# Substitutions in a minibinder against the PapC usher

Target, the outer membrane usher protein PapC from Providencia: MSTYVSHSADAGQVQVTGSLSDSMTSLSMTMSGSVTATQHGISAHRLTYRDQSRLVVDVPNAQGVMIENGHATTNSRGLATISNVPTYYNMEYKVDVNNLPDTVNIDDNVLASTLTDGAIGYAKMDADIGKSLITRIKLANGQYPPLGSVVKNNVTGKVSGIIAESGIVYLTGLNMGDQLSVNWGDAQACTFLADSLLAKSSDSIACRH

Starting binder, 68 residues: EVLIAIIRQDPDNPDLYRIEFYRPRRKTTTEEENVLRTRAEAEAEIEKARRRLGDQGQRVLTVVVEAN

Predicted structure:
Amino acid sequence: MSTYVSHSADAGQVQVTGSLSDSMTSLSMTMSGSVTATQHGISAHRLTYRDQSRLVVDVPNAQGVMIENGHATTNSRGLATISNVPTYYNMEYKVDVNNLPDTVNIDDNVLASTLTDGAIGYAKMDADIGKSLITRIKLANGQYPPLGSVVKNNVTGKVSGIIAESGIVYLTGLNMGDQLSVNWGDAQACTFLADSLLAKSSDSIACRH
Amino acid sequence: EVLIAIIRQDPDNPDLYRIEFYRPRRKTTTEEENVLRTRAEAEAEIEKARRRLGDQGQRVLTVVVEAN
């Protein structure tokens, strides 16, 4: 009786083969992969043959971002290397948005790549890093911000969310110490701190001048 | 689709250049980190890329960026 098990991961491949017979038992293991080091860091990835090009994808500080059709997942630095990239060809790689870490938000999940023979390419992808949650924003007078009011993260400069009916908003990119502002006209901006929402307080938050 | 091939002069090696490919519809740039080329070598690589990408229906425009 013979058994063959192969496991392919984004960092490499491990193959285990076992054999059982009346006269013989055997077990073997092989491992393969590659490591790419550039000025942006180091990543382990699937085996790259000598003449093939590769693409280093940088999603800064976003670990666990899976790139479909590239068999690559970002490490703790946010680096992933796609091995065996076709050359002189427009490739598109897609991030698996269904398996994104809860703290990673990406507006455009498609990477484009064009490389020459033997090149180590580098492409950076912007991501919004931070906690996501749903809350309700109330003004000091007990009313809600107008529909379509923009919540901006004053620390990152990025939009965290857009107010829906009754002050309901889905906020992204929240980190401890962040101050957020709600704007619907220059004279009526208000602010709140993300700390209260991240500490599992109430389902609503007061927005103050 | 239009692809922009950028031949960028290396700031530390003024006779050498790097190739970047910029795709305006995706607003993405891929830089080739490991290869420095003379201007003529970079142009030859871009011409090779132009022919192969043209077979795929892609149009390649070339821009040269000099360091000062």

The binder's third strand and the following loop pair with the target backbone at I120 and Y122. Its helix lies against target Y88 and Y89, while the loop carrying binder residue 26 meets target V110, A112 and the acidic E92 and D108. All structures and outcomes here are computational predictions, not assay results. Each mutant is compared with the baseline, the best design up to that point.

## The helix and the loops flanking strand 3

The first mutant, L16→R with Q56→R, is predicted to be beneficial and becomes the baseline. Loop residue 16 has no steady target contact in either form. In the helix, R56 hydrogen-bonds to the backbone of target Y88 and rests against Y89, as glutamine does, so the contacts leave the gain unexplained.

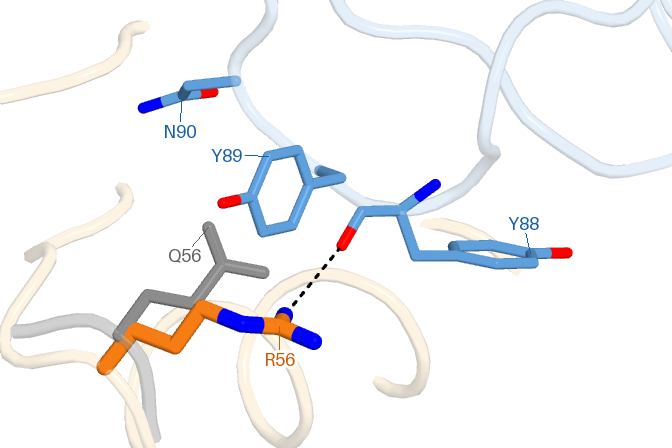
Q56→R beside target Y88, Y89 and N90, with the old side chain gray, the new one orange and target residues blue. Here and below, any dashes link polar atoms that lie close in one sampled model; some don't hold up in repeat predictions, and the text doesn't count them.

Together, L3→H, E32→D and K48→E are predicted to be strongly deleterious, and the mutant cannot be placed reliably. In the baseline, L3 touches target T114, E32 hydrogen-bonds to target T116, and K48 forms a salt bridge with target D117. Shortened reach at 32 and charge repulsion at 48 are plausible causes, but neither is isolated.

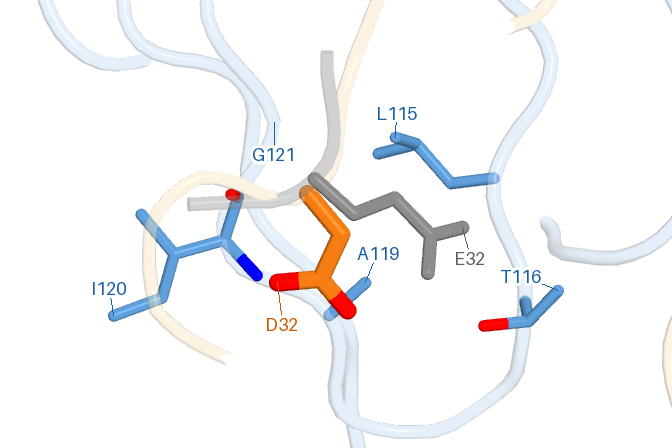
E32→D, laid onto the earlier pose, near target T116 and A119.

The pair R26→F and N34→Y is predicted to be neutral and is not kept. F26 loses the salt bridge to target D108 but still covers V110 and A112. Y34 trades backbone hydrogen bonds at target G118 and I120 for one at Q39, and binder K48 loses its salt bridge. New contacts may offset these losses.

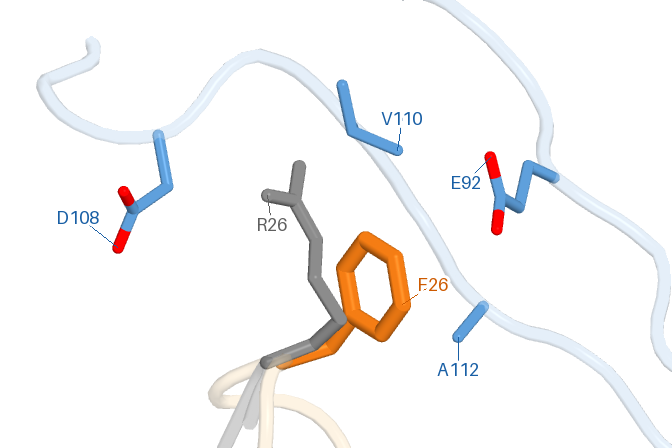
R26→F among target E92, D108, V110 and A112.

Alone, L53→V is predicted to be deleterious. This helix leucine lies against target Y88 and Y89, and the mutant yields no dependable pose. Shorter, β-branched valine may reach the rings poorly in this baseline.

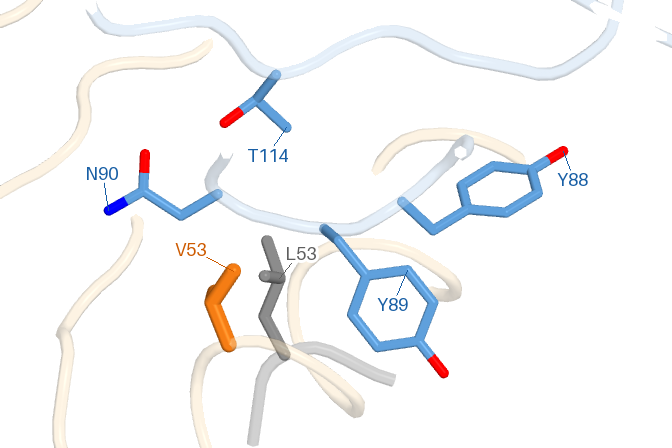
L53→V near target Y88 and Y89.

R26→H is predicted to be beneficial and is carried forward. A hydrogen bond replaces the salt bridge to target D108, contact with V110 persists, and binder T28 settles against target L111 and A112. The compact ring may let the adjoining strand sit closer.

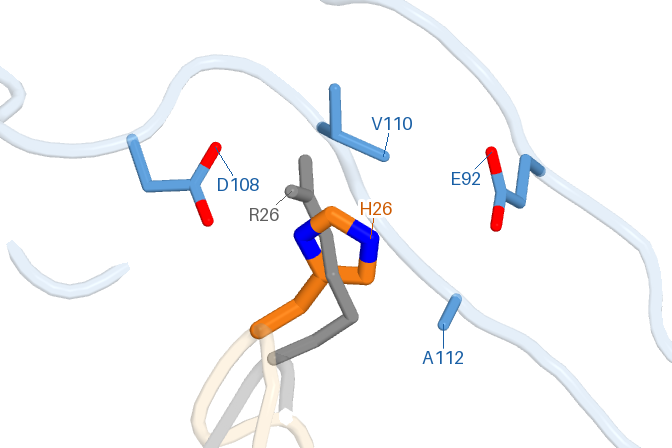
R26→H beside target D108 and V110.

On this baseline, L53→F is predicted to be strongly deleterious. Phenylalanine keeps target Y88 and Y89 and adds N90 and T114, but binder R56 leaves target Y89 and binder T28 leaves target L111. Here the bulky ring may shift the binder out of position.

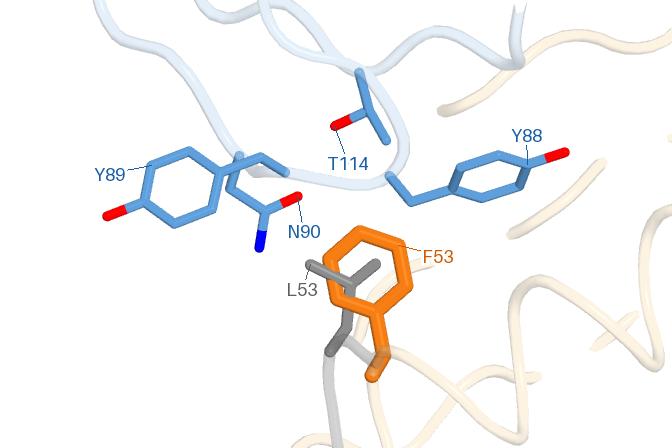
L53→F among target Y88, Y89, N90 and T114.

The combination R23→N, E33→L and A49→L is predicted to be beneficial, and all three are kept. N23, on strand 2, gives up a salt bridge to target E92. L33 exchanges a hydrogen bond to target H40 for packing against T38, preserving the backbone pairing. In the helix, L49 extends from target Y88 to T114, while binder L53 recedes from Y88. Added nonpolar contact may outweigh the polar losses, though no single substitution can be credited.

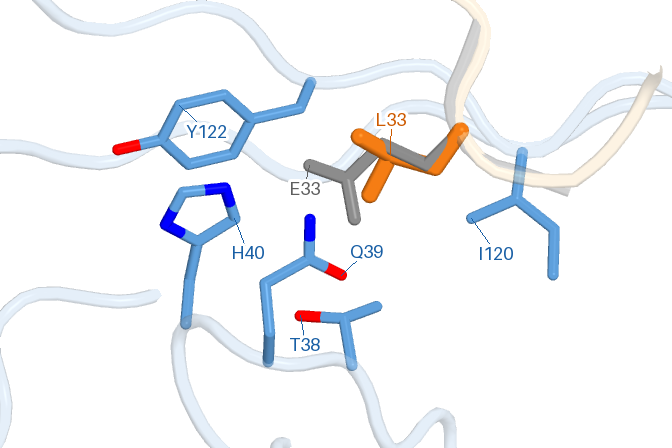
E33→L near target T38, H40 and Y122.

L49→F is predicted to be deleterious. The ring reaches beyond target Y88 and T114 to L115 and T116, but binder F21 loses target T116 and binder K48 loses its salt bridge. Phenylalanine appears to crowd a space that leucine fits.

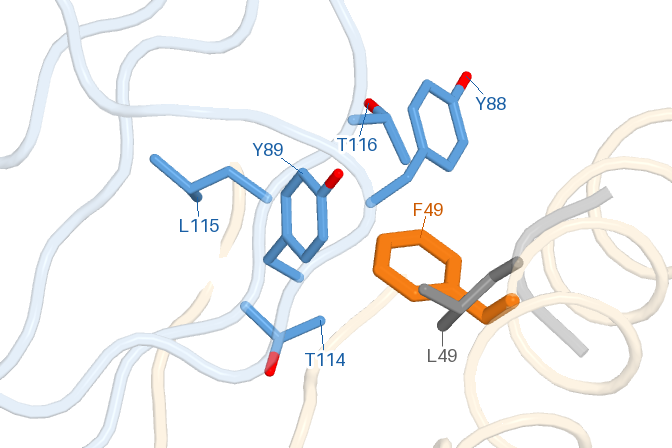
L49→F beside target Y88, T114, L115 and T116.

Pairing H26→R with R52→A is predicted to be neutral, so the baseline stands. R26 makes salt bridges where histidine hydrogen-bonds to target E92 and D108, while trimming helix residue 52 removes most of its contact with target Y88. The effects may be small or may cancel.

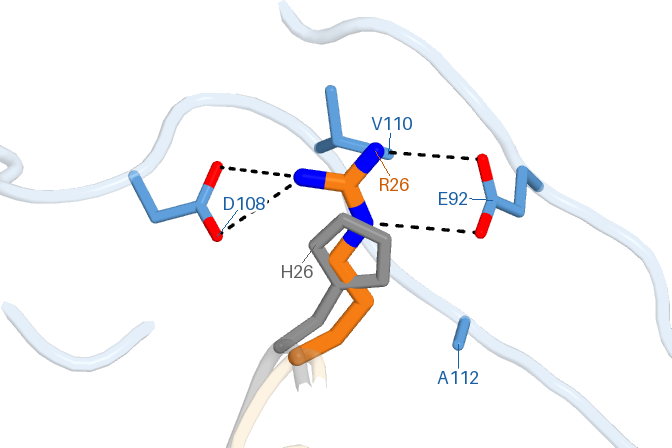
H26→R facing target E92 and D108.

The loop substitution Q58→E is predicted to be neutral and is dropped. Either side chain only grazes target N90, which probably leaves the new charge little to act on.

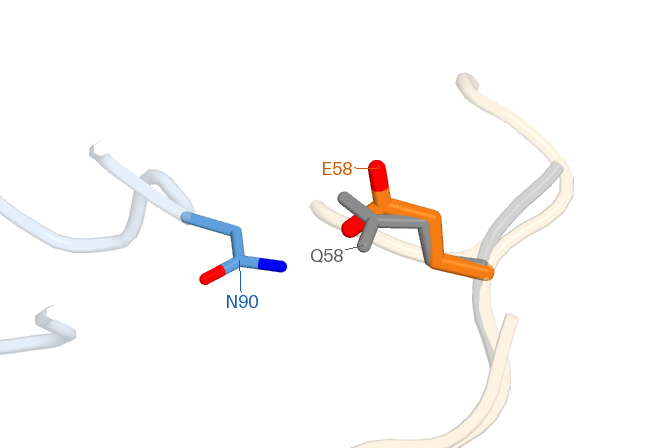
Q58→E near target N90.

A mutant carrying H26→W, T28→I and L53→T is predicted to be neutral and is not adopted. W26 keeps a hydrogen bond to target E92 but not D108. I28 swaps a hydrogen bond to the target A112 backbone for packing against L111. Binder residue 53 is already marginal to the interface, which may explain why a small side chain is now tolerated.

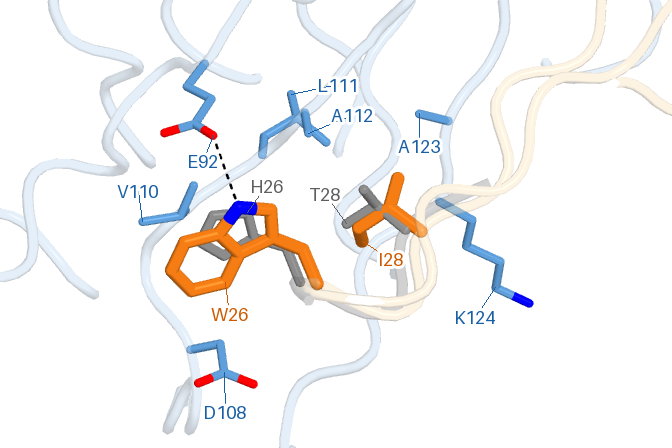
H26→W and T28→I near target E92, D108, L111 and A112.

R37→T with L49→F is predicted to be strongly deleterious. Residue 49 still meets target Y88 and T114, but loop residue 37 loses its hydrogen bond to target T116. Binder N34 also loses its bond to target G118, and binder K48 its salt bridge. Because L49→F alone costs less on this baseline, removing R37 probably adds to the damage.

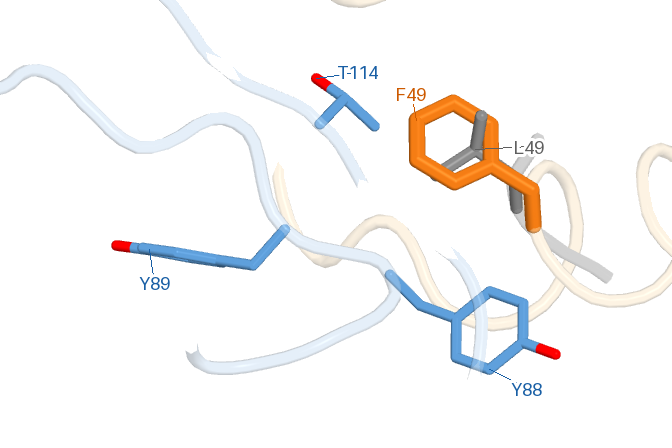
L49→F near target Y88, Y89 and T114.

Repeated on the current baseline, L53→F is predicted to be neutral, and leucine stays. The ring lies against target Y89 and N90, which leucine only brushes, while binder H26 loses its bond to target E92. The contrast with the earlier result suggests that position 53 matters less once binder L49 sits against target Y88.

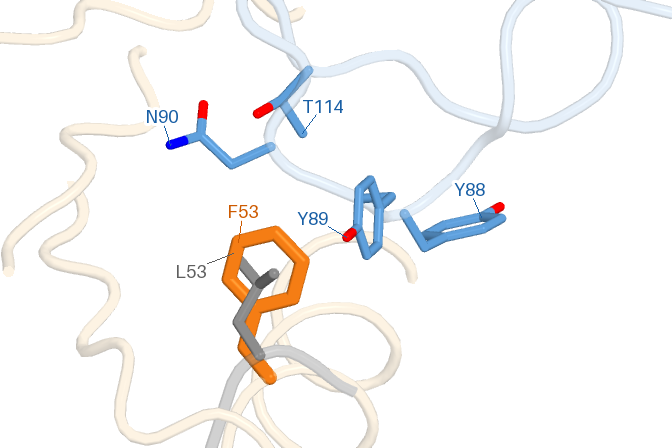
L53→F beside target Y88, Y89 and N90.

## Strand 3 and the target sheet

Jointly, I19→L, T28→I and T30→V are predicted to be beneficial, and they enter the baseline. L19, on strand 2, only skims target T116. I28 replaces a hydrogen bond with packing against target L111, A112 and A123. V30 keeps target L115 and adds L55, S113 and G121. Replacing threonine hydroxyls with hydrocarbon plausibly suits this largely nonpolar surface while retaining strand-favoring β-branching, although the individual contributions are unresolved.

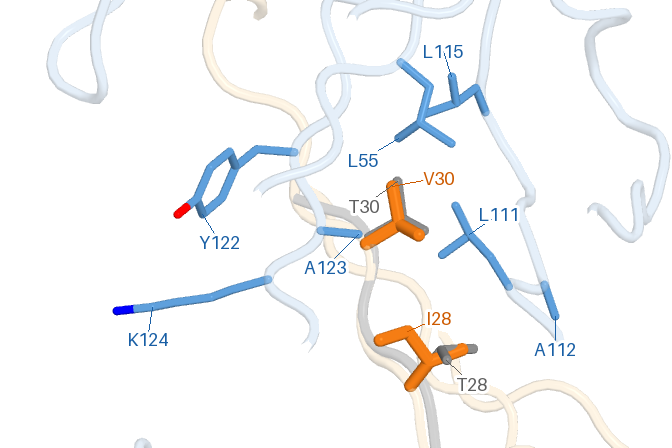
T30→V and T28→I near target L55, L111, L115 and A123, with the old binder laid onto the new pose.

The set I6→W, H26→N and E31→W is predicted to be deleterious. On strand 1, residue 6 moves from target Y170 to I162. N26 loses the hydrogen bonds to target E92 and D108 and the contact with V110. W31 preserves the pairing with target Y122, but binder I28 and V30 lose some packing. Any of these disturbances could contribute.

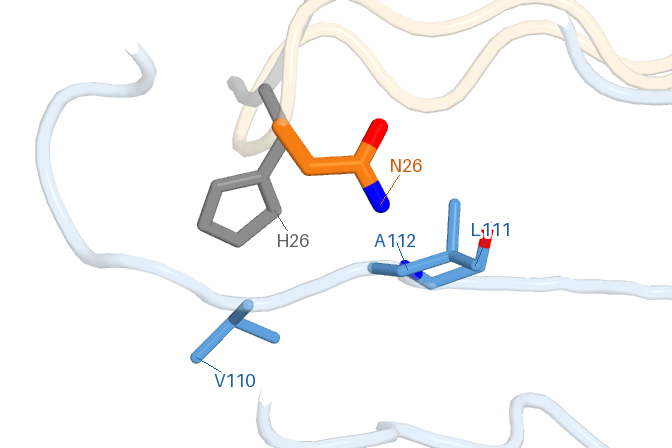
H26→N near target V110, L111 and A112, with the old binder laid onto the new pose.

Combining I28→M, V30→N and L33→F is predicted to be deleterious. M28 retains only target L111. N30 gains a hydrogen bond to the target T114 backbone but leaves L55, L115 and G121, and F33 exchanges target H40 and Y122 for Q39. Poorer nonpolar packing along the strand is a likely cause.

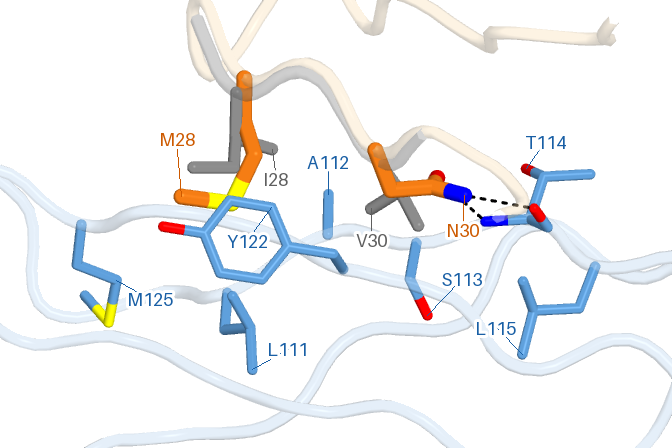
V30→N and I28→M beside target L111, S113, T114 and L115.

## The interface as a whole

The best design carries L16→R, I19→L, R23→N, R26→H, T28→I, T30→V, E33→L, A49→L and Q56→R, which together are predicted to be strongly beneficial relative to the start.

Its sequence: EVLIAIIRQDPDNPDRYRLEFYNPRHKITVEELNVLRTRAEAEAEIEKLRRRLGDRGQRVLTVVVEAN

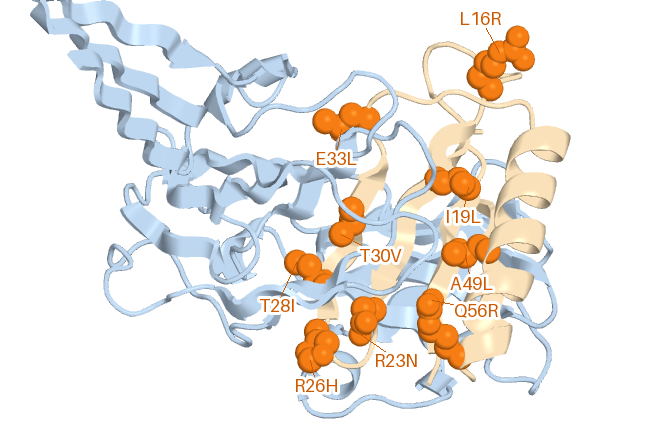
The final complex, with the target pale blue, the binder pale orange and side chains that differ from the start as orange spheres.

The predictions favor a binder whose residues 31 and 33 pair with the target backbone at Y122 and I120, with branched aliphatic side chains at 28, 30 and 33. They favor retaining binder E32, N34 and R37 as hydrogen-bond partners for the target segment T116 to I120. At 26, histidine suits the target's acidic E92 and D108, with arginine and tryptophan tolerated in combination mutants.

Along the helix, the favored arrangement puts leucine at 49 against target Y88 and T114, lysine at 48 near target D117, and leucine at 53, where tolerance depends on context. The predictions argue against phenylalanine at 49 and, less certainly because the substitutions come in groups, against shortening 32 or 37, reversing the charge at 48, or placing asparagine at 26 or 30.